Reading an antibody interface on ribosomal protein bS16c

A helical glutamate stands out on small ribosomal subunit protein bS16c, where a starting antibody Fv surrounds it with arginine, lysine and tyrosine side chains. Every structure and outcome here is a prediction, with no measured affinity behind it.

Target: MVKLRLKRCGRKQRAVYRIVAIDVRSRREGRDLQKVGFYDPIKSQTYLNVPAILDFLEKGAQPTETVYDILKRAEVFKEFRLNQTKFN

Starting Fv: VH: EVKLLESGGGLVKPGGSLKLSCTASGINFQYFGWSWVRQIPEKRLEWVASIDFDSKAYYPDSVAGRFTISRDNVRNILYLQMSSLRSEDTALYYCARIPLYKYWGQGTLVTVSS VL: DIVMTQAAFSNPVTLGTSASISCRSTKSLVDSYGITLLYWYLQKPGQSPQLLIYQGSNRYSGVPNRFSSSGSGTDFTLRISRVEAEDVGVYYCAQLDYTSATFGGGTKLEIK

The predicted pose of the binder on its target:
Amino acid sequence: MVKLRLKRCGRKQRAVYRIVAIDVRSRREGRDLQKVGFYDPIKSQTYLNVPAILDFLEKGAQPTETVYDILKRAEVFKEFRLNQTKFN
Amino acid sequence: EVKLLESGGGLVKPGGSLKLSCTASGINFQYFGWSWVRQIPEKRLEWVASIDFDSKAYYPDSVAGRFTISRDNVRNILYLQMSSLRSEDTALYYCARIPLYKYWGQGTLVTVSS
Amino acid sequence: DIVMTQAAFSNPVTLGTSASISCRSTKSLVDSYGITLLYWYLQKPGQSPQLLIYQGSNRYSGVPNRFSSSGSGTDFTLRISRVEAEDVGVYYCAQLDYTSATFGGGTKLEIK
Repeated sequence: MVKLRLKRCGRKQRAVYRIVAIDVRSRREGRDLQKVGFYDPIKSQTYLNVPAILDFLEKGAQPTETVYDILKRAEVFKEFRLNQTKFN
Repeated sequence: EVKLLESGGGLVKPGGSLKLSCTASGINFQYFGWSWVRQIPEKRLEWVASIDFDSKAYYPDSVAGRFTISRDNVRNILYLQMSSLRSEDTALYYCARIPLYKYWGQGTLVTVSS
Repeated sequence: DIVMTQAAFSNPVTLGTSASISCRSTKSLVDSYGITLLYWYLQKPGQSPQLLIYQGSNRYSGVPNRFSSSGSGTDFTLRISRVEAEDVGVYYCAQLDYTSATFGGGTKLEIK
């Protein structure tokens, strides 16, 4: 089972997040299949690889509620977002 | 692996009604939008309805008020309810996935004739 | 309303030569984000349409690089270099978004 989830990174007082596709049944738990985005809450900026996200979703990947909210706010399910990588 | 299968086509008289279905397998149906597109053989493709992931529906003026698109995210089925059918609605009806119209079914034939 | 216009037939081509297919829209396909909402599809005989080019000039995954699209906001050309037998079919240009779609009339590519 593949999930799309946030992974916290960055400095202790400057947290940022990677959005990753991860196989939760992997024998090597915590191994990412692919980074598909980045969220900086301080700058309120989101970067998404929309084609990769859609490919994972269509193959059965399940976003966490937080990732789903990010994707919905970024409107990645709409046609004109396919070539956009930076989202405000 | 993604398969879209349309069904429910057939012969119907003008003024009649028909409900089409499109069953989707091998895809995470609920996260995508879906569309119905029709084609008279060897003629142009014509969009007739779309539904987004929040179930909001969109129609061209040519079918507005006569056709209703809907989705069942539990059974992974897309529907098209057609009413007040006319001879110009005769076509092969495809379902397709939004965005990109990347996946299409093989179509179901609707014939409207007296 | 947007109308997409294509000639119904291309000139027949010899295998291995180039073909060009034109598409014209009545309004610019460039949206407020600067994205050209132009798409190309191939429908082979007896099959449903398949995606070739999305959003102006981007080749869809698995589409050979002998397919390319160029153009302005209203005039577009699909070029097929070194035409192969499997390229036979009807080519449709389209303007798409999540709320609507408009397809051209299709251009049939024929081999001599």

Numbering runs sequentially along each chain. Residues marked heavy or light are the antibody's, and all others are the target's. That glutamate is Glu58. Each mutant is built on the running best and compared with it.

What happens with heavy Y31I and heavy L100Y? In CDR-H1, heavy Tyr31 lies against Leu57, Pro63 and Tyr68 and hydrogen-bonds to Gln62. In CDR-H3, heavy Leu100 touches Leu82, and its backbone bonds to Glu79.

Result: A large predicted loss. No reliable complex emerges, and either swap could be responsible.

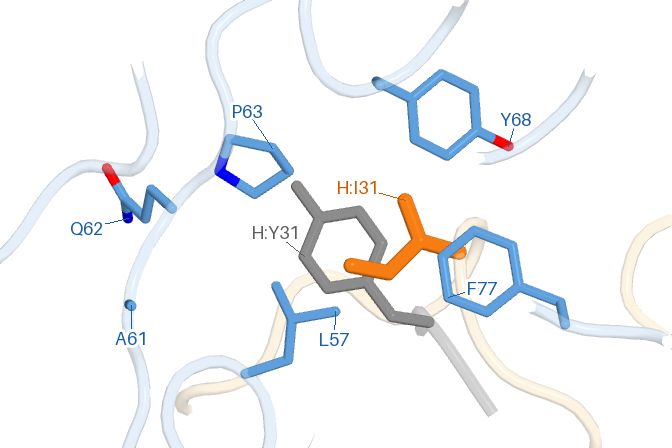
Heavy Y31I near Leu57, Gln62, Pro63 and Tyr68, with the old side chain gray, the new one orange and the target blue. Here and below, any dashes link polar atoms that lie close in one sampled model; the text goes by what most predictions agree on, which may be fewer bonds.

How do heavy N28L and light Y98D fare? Heavy Asn28 hydrogen-bonds to the backbone of Leu57 and Ala61, while light Tyr98, in CDR-L3, touches and bonds to Lys78.

Result: The mutant ranks lower. Leucine cannot make the amide's hydrogen bonds and only grazes those residues. Light Asp98 pairs with Arg81 but nears the like-charged Glu75. Both changes may cost something.

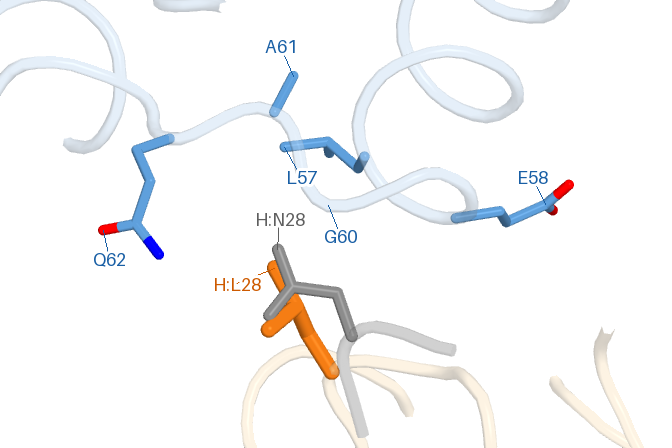
Heavy N28L beside Leu57, Glu58 and Ala61.

What about heavy Y103N and light Y39D? These tyrosines touch and hydrogen-bond to Glu58 and Glu79, respectively.

Result: The pair is predicted to be harmless, but no better. Neither shorter side chain keeps a steady contact. Heavy Arg97 settles closer against Glu58, which may compensate.

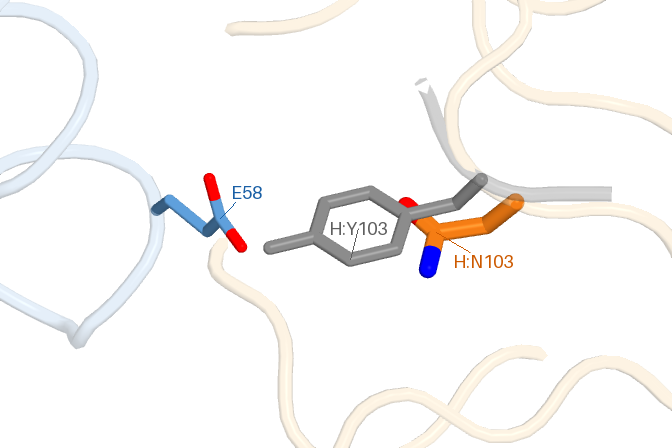
Heavy Y103N beside Glu58.

What does heavy Y31I do alone, replacing the tyrosine that meets Leu57, Gln62, Pro63 and Tyr68?

Result: The calculation disfavors it. Isoleucine touches Leu57 and Phe77, the antibody shifts, and heavy Asn28 loses its bonds to Leu57 and Ala61. The tyrosine's reach and hydroxyl probably help position this loop.

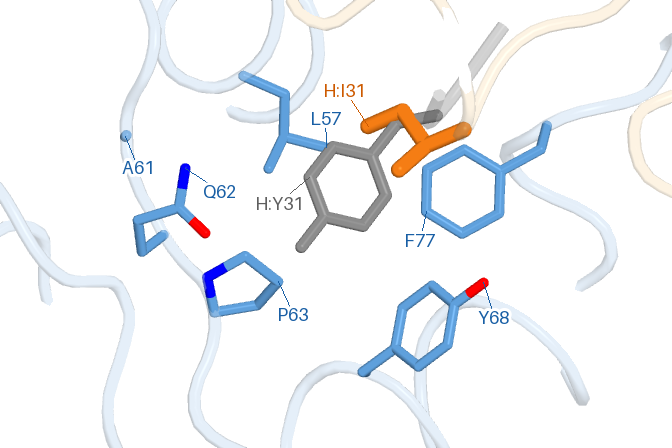
Heavy Y31I among Leu57, Gln62, Tyr68 and Phe77.

How do heavy F32W and light Y33H compare? Heavy Phe32 rests on Leu57 and Glu58. Light Tyr33, in CDR-L1, touches Phe80 and Arg81 and hydrogen-bonds to the latter.

Result: This mutant ranks far lower, with no trustworthy placement. Tryptophan might crowd the helix, or histidine might cover Arg81 poorly.

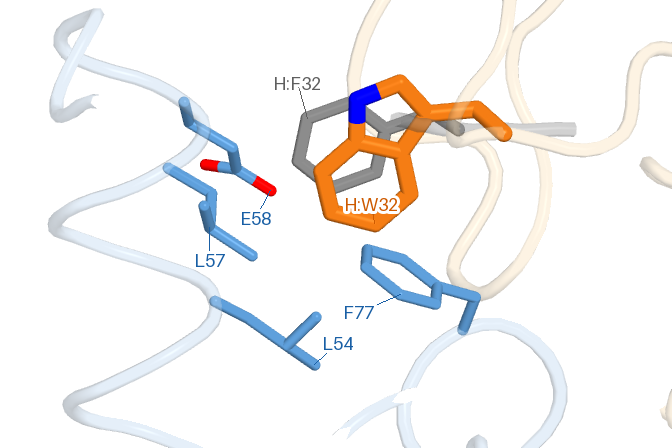
Heavy F32W near Leu54, Leu57 and Glu58.

What if heavy Y31N puts a small amide in place of the ring that spans Leu57, Pro63 and Tyr68?

Result: The calculation strongly disfavors it and finds no dependable pose. Asparagine fares worse than isoleucine, suggesting that this patch needs nonpolar bulk and that hydrogen-bonding ability alone is insufficient.

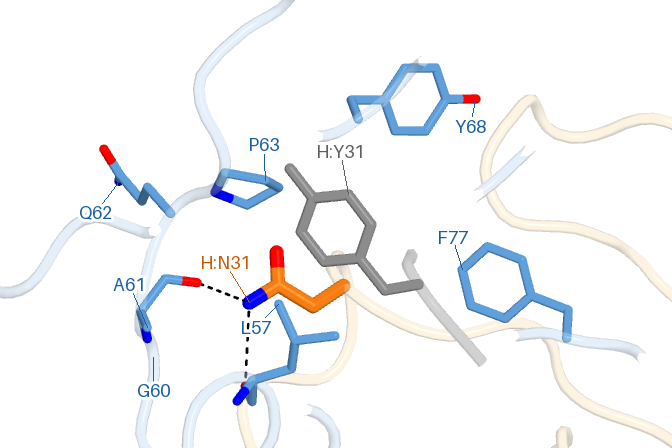
Heavy Y31N near Leu57, Gln62, Pro63 and Tyr68.

What follows when heavy F32L puts a branched side chain where the ring meets Leu57 and Glu58?

Result: The predicted loss is large, and the docking becomes uncertain. Leucine is also hydrophobic, so the ring's size and flat shape probably matter.

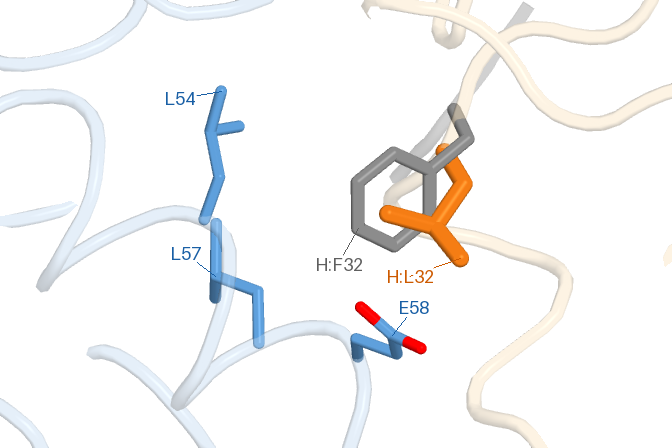
Heavy F32L near Leu54, Leu57 and Glu58.

How do heavy L100V and light L96I fare? Heavy Leu100 contacts Leu82 and Glu79, while light Leu96 only brushes Glu79.

Result: A predicted gain, and both swaps enter the running best. Heavy Val100 lies against Glu79, and light Ile96 makes no lasting contact. Heavy Arg97 adds a salt bridge to Glu79, although light Tyr33 and light Tyr39 lose hydrogen bonds. The new charge pair may explain the gain, but neither swap can take sole credit.

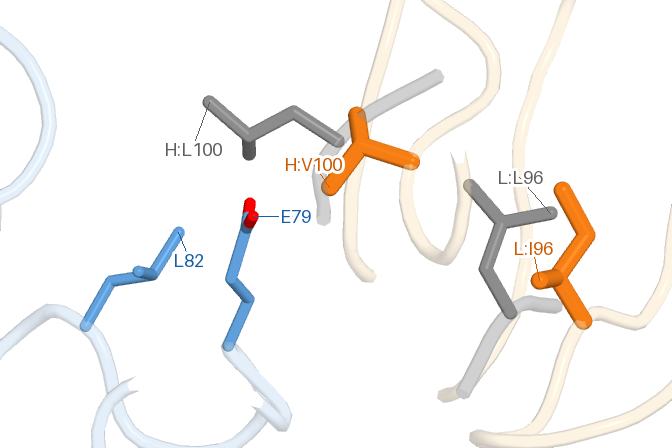
Heavy L100V and light L96I near Glu79 and Leu82.

What does heavy D54E do to CDR-H2, where the aspartate forms a salt bridge with Lys72?

Result: The calculation favors it, and it is carried forward. The bridge persists, while heavy Phe53 leaves Lys72. The extra methylene may let the charges meet more comfortably.

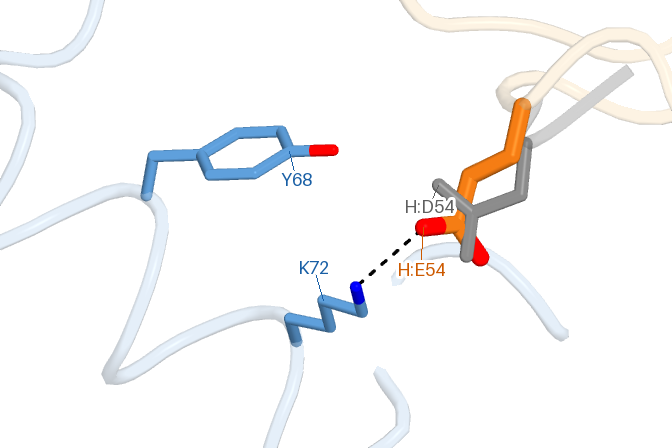
Heavy D54E near Tyr68 and Lys72.

What about heavy Q30K and heavy F53Y? Heavy Gln30 grazes Gln62, and heavy Phe53 sits against Tyr68 and Phe77.

Result: The ranking is about level, so the running best stays. The lysine also just grazes Gln62, and the tyrosine keeps Phe77 but not Tyr68. Retaining a ring may be enough here.

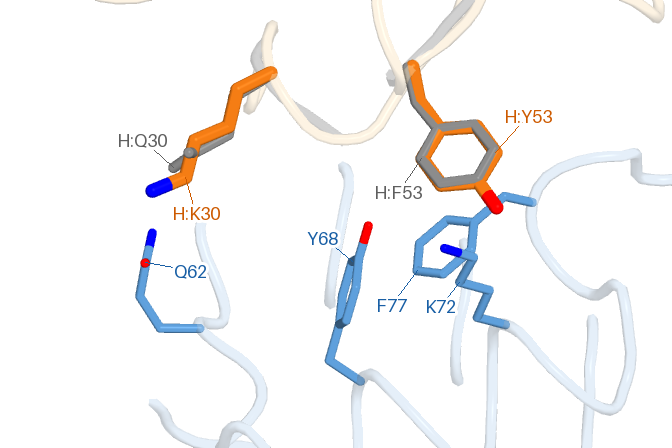
Heavy F53Y and heavy Q30K near Gln62, Tyr68 and Phe77.

How do heavy Y31D and light Y98N fare? Heavy Tyr31 now touches Pro63, Tyr68 and Phe77 and bonds to Gln62. Light Tyr98 rests on Lys78 and Phe80.

Result: The pair is predicted to be very harmful, leaving no credible pose. Charge on a largely nonpolar patch is a likely cause, in line with the other heavy Tyr31 swaps, though the light swap may contribute.

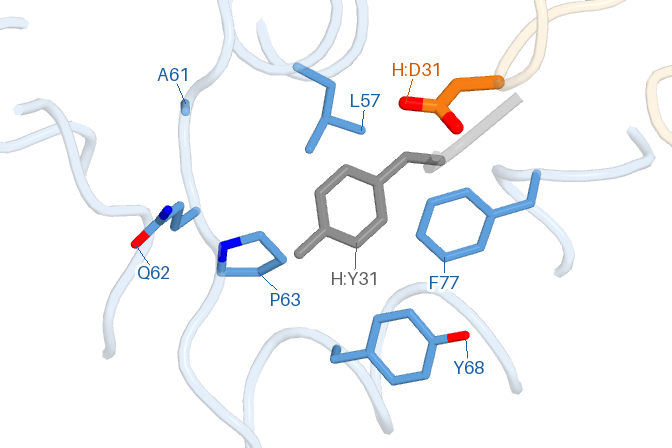
Heavy Y31D near Gln62, Pro63, Tyr68 and Phe77.

What does light D97T change, given that this CDR-L3 aspartate has no regular target contact?

Result: The calculation is indifferent, and the swap is not kept. Threonine only skims Phe80, so the position seems peripheral.

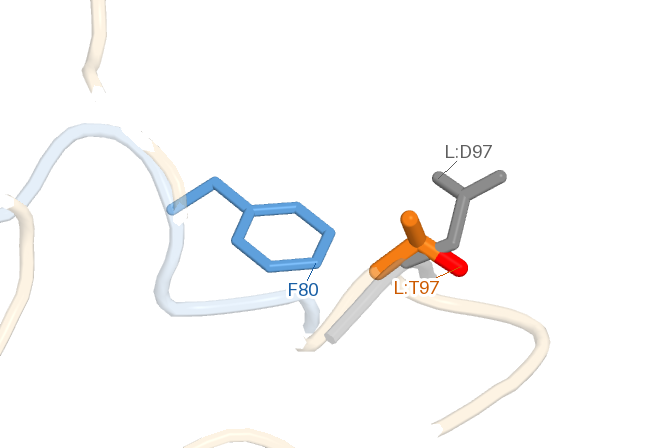
Light D97T near Phe80.

What happens with heavy R97I and light Y33W? Heavy Arg97 forms salt bridges with Glu58 and Glu79, and light Tyr33 lies along Arg81.

Result: The mutant ranks far lower. Tryptophan still meets Arg81, but isoleucine loses touch with the target. Removing the positive charge between these glutamates is the likelier cause, though it is not isolated.

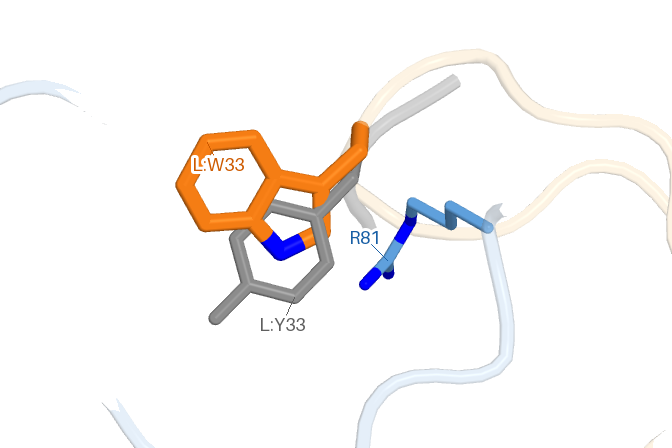
Light Y33W beside Arg81, with the old binder laid onto the new pose.

How do heavy Q30N and light I35D compare? Heavy Gln30 brushes Gln62, while light Ile35, in CDR-L1, leans on Arg81.

Result: A predicted loss. Asparagine makes no steady contact, and aspartate merely grazes Phe80 and Arg81, forming no salt bridge. Nonpolar contact may suit this arginine better than a nearby opposite charge.

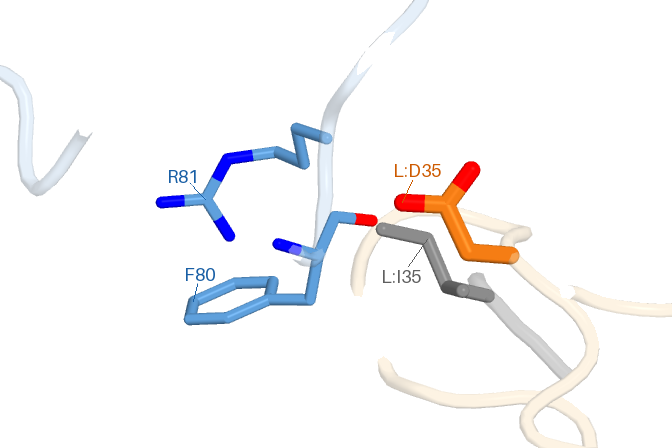
Light I35D near Phe80 and Arg81.

What about heavy E54D and light Y33N? Heavy Glu54 pairs with Lys72, and light Tyr33 covers Arg81.

Result: The calculation disfavors the pair. Aspartate keeps the bridge, but it already ranked below glutamate. Asparagine scarcely reaches Arg81, and light Ile35 loses that contact too, so both swaps may contribute.

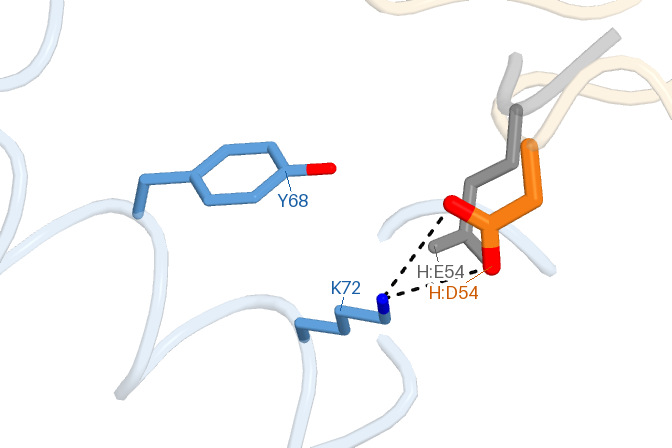
Heavy E54D near Tyr68 and Lys72.

How do heavy F53P and light Y98R fare? The heavy ring meets Tyr68 and Phe77, and the light ring meets Lys78 and Phe80.

Result: The predicted loss is large, with no convincing complex. Proline removes an aromatic surface and may distort its loop, while arginine might repel Lys78 and Arg81.

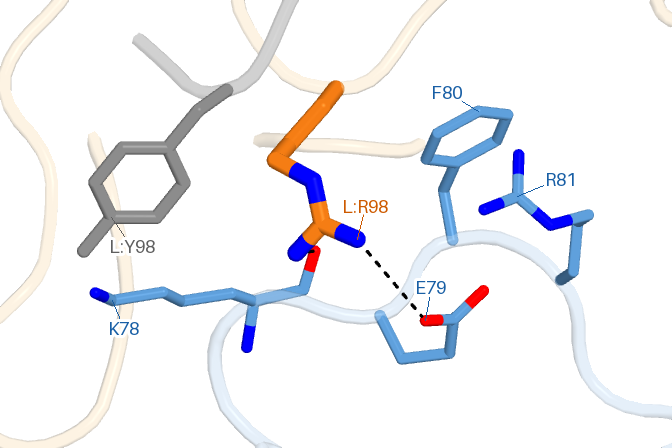
Light Y98R near Lys78, Phe80 and Arg81.

What does heavy V100A do, when the valine now only just touches Glu79?

Result: It ranks lower. Alanine grazes Glu79 too, and light Tyr39 regains its bond there, but the bridge from heavy Arg97 to Glu79 and the bond from heavy Tyr31 to Gln62 disappear. Valine may act indirectly, by shaping CDR-H3.

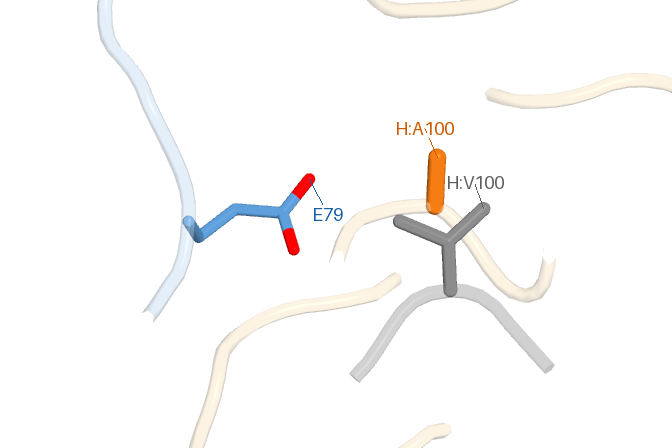
Heavy V100A beside Glu79.

What follows from heavy P99S and light D97V? Heavy Pro99, in CDR-H3, rests on Glu79, while light Asp97 has no steady target contact.

Result: The pair is predicted to be helpful and becomes the running best. Serine hydrogen-bonds to the Lys78 backbone, light Val97 stays clear of the target, and light Leu37 now touches Phe80. The new bond is a plausible cause, though neither swap is tested alone.

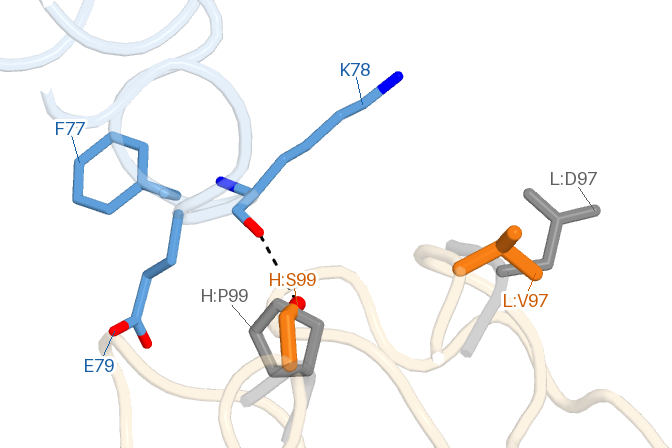
Heavy P99S and light D97V near Phe77, Lys78 and Glu79.

The overall best carries heavy D54E, P99S and L100V with light L96I and D97V. It ranks far above the start, and its interface is modelled with confidence.

Final Fv: VH: EVKLLESGGGLVKPGGSLKLSCTASGINFQYFGWSWVRQIPEKRLEWVASIDFESKAYYPDSVAGRFTISRDNVRNILYLQMSSLRSEDTALYYCARISVYKYWGQGTLVTVSS VL: DIVMTQAAFSNPVTLGTSASISCRSTKSLVDSYGITLLYWYLQKPGQSPQLLIYQGSNRYSGVPNRFSSSGSGTDFTLRISRVEAEDVGVYYCAQIVYTSATFGGGTKLEIK

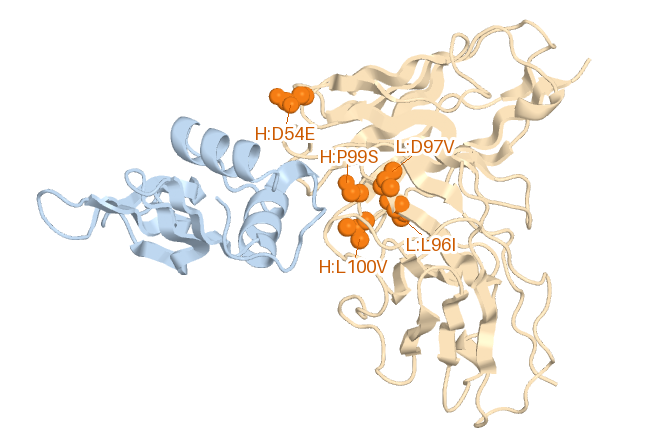
The final complex, with the target pale blue, the antibody pale orange and the changed side chains as orange spheres.

For this target, the predictions most clearly favor aromatic rings in CDR-H1: heavy Tyr31 against Pro63, Tyr68 and Phe77, and heavy Phe32 against Leu57 and Glu58. They also favor complementary charges, with heavy Arg97 between Glu58 and Glu79 and the longer heavy Glu54 at Lys72. Valine is preferred to alanine at heavy 100.

On the evidence of paired swaps, they favor backbone hydrogen bonds from heavy Asn28 and heavy Ser99, rings at heavy 53 and light 98, and light Tyr33 and light Ile35 covering Arg81. Heavy Tyr103 and light Tyr39 appear more tolerant. The predictions argue against shrinking the CDR-H1 rings, removing the charge at heavy 97, or trading the nonpolar contacts at Arg81 for short polar side chains.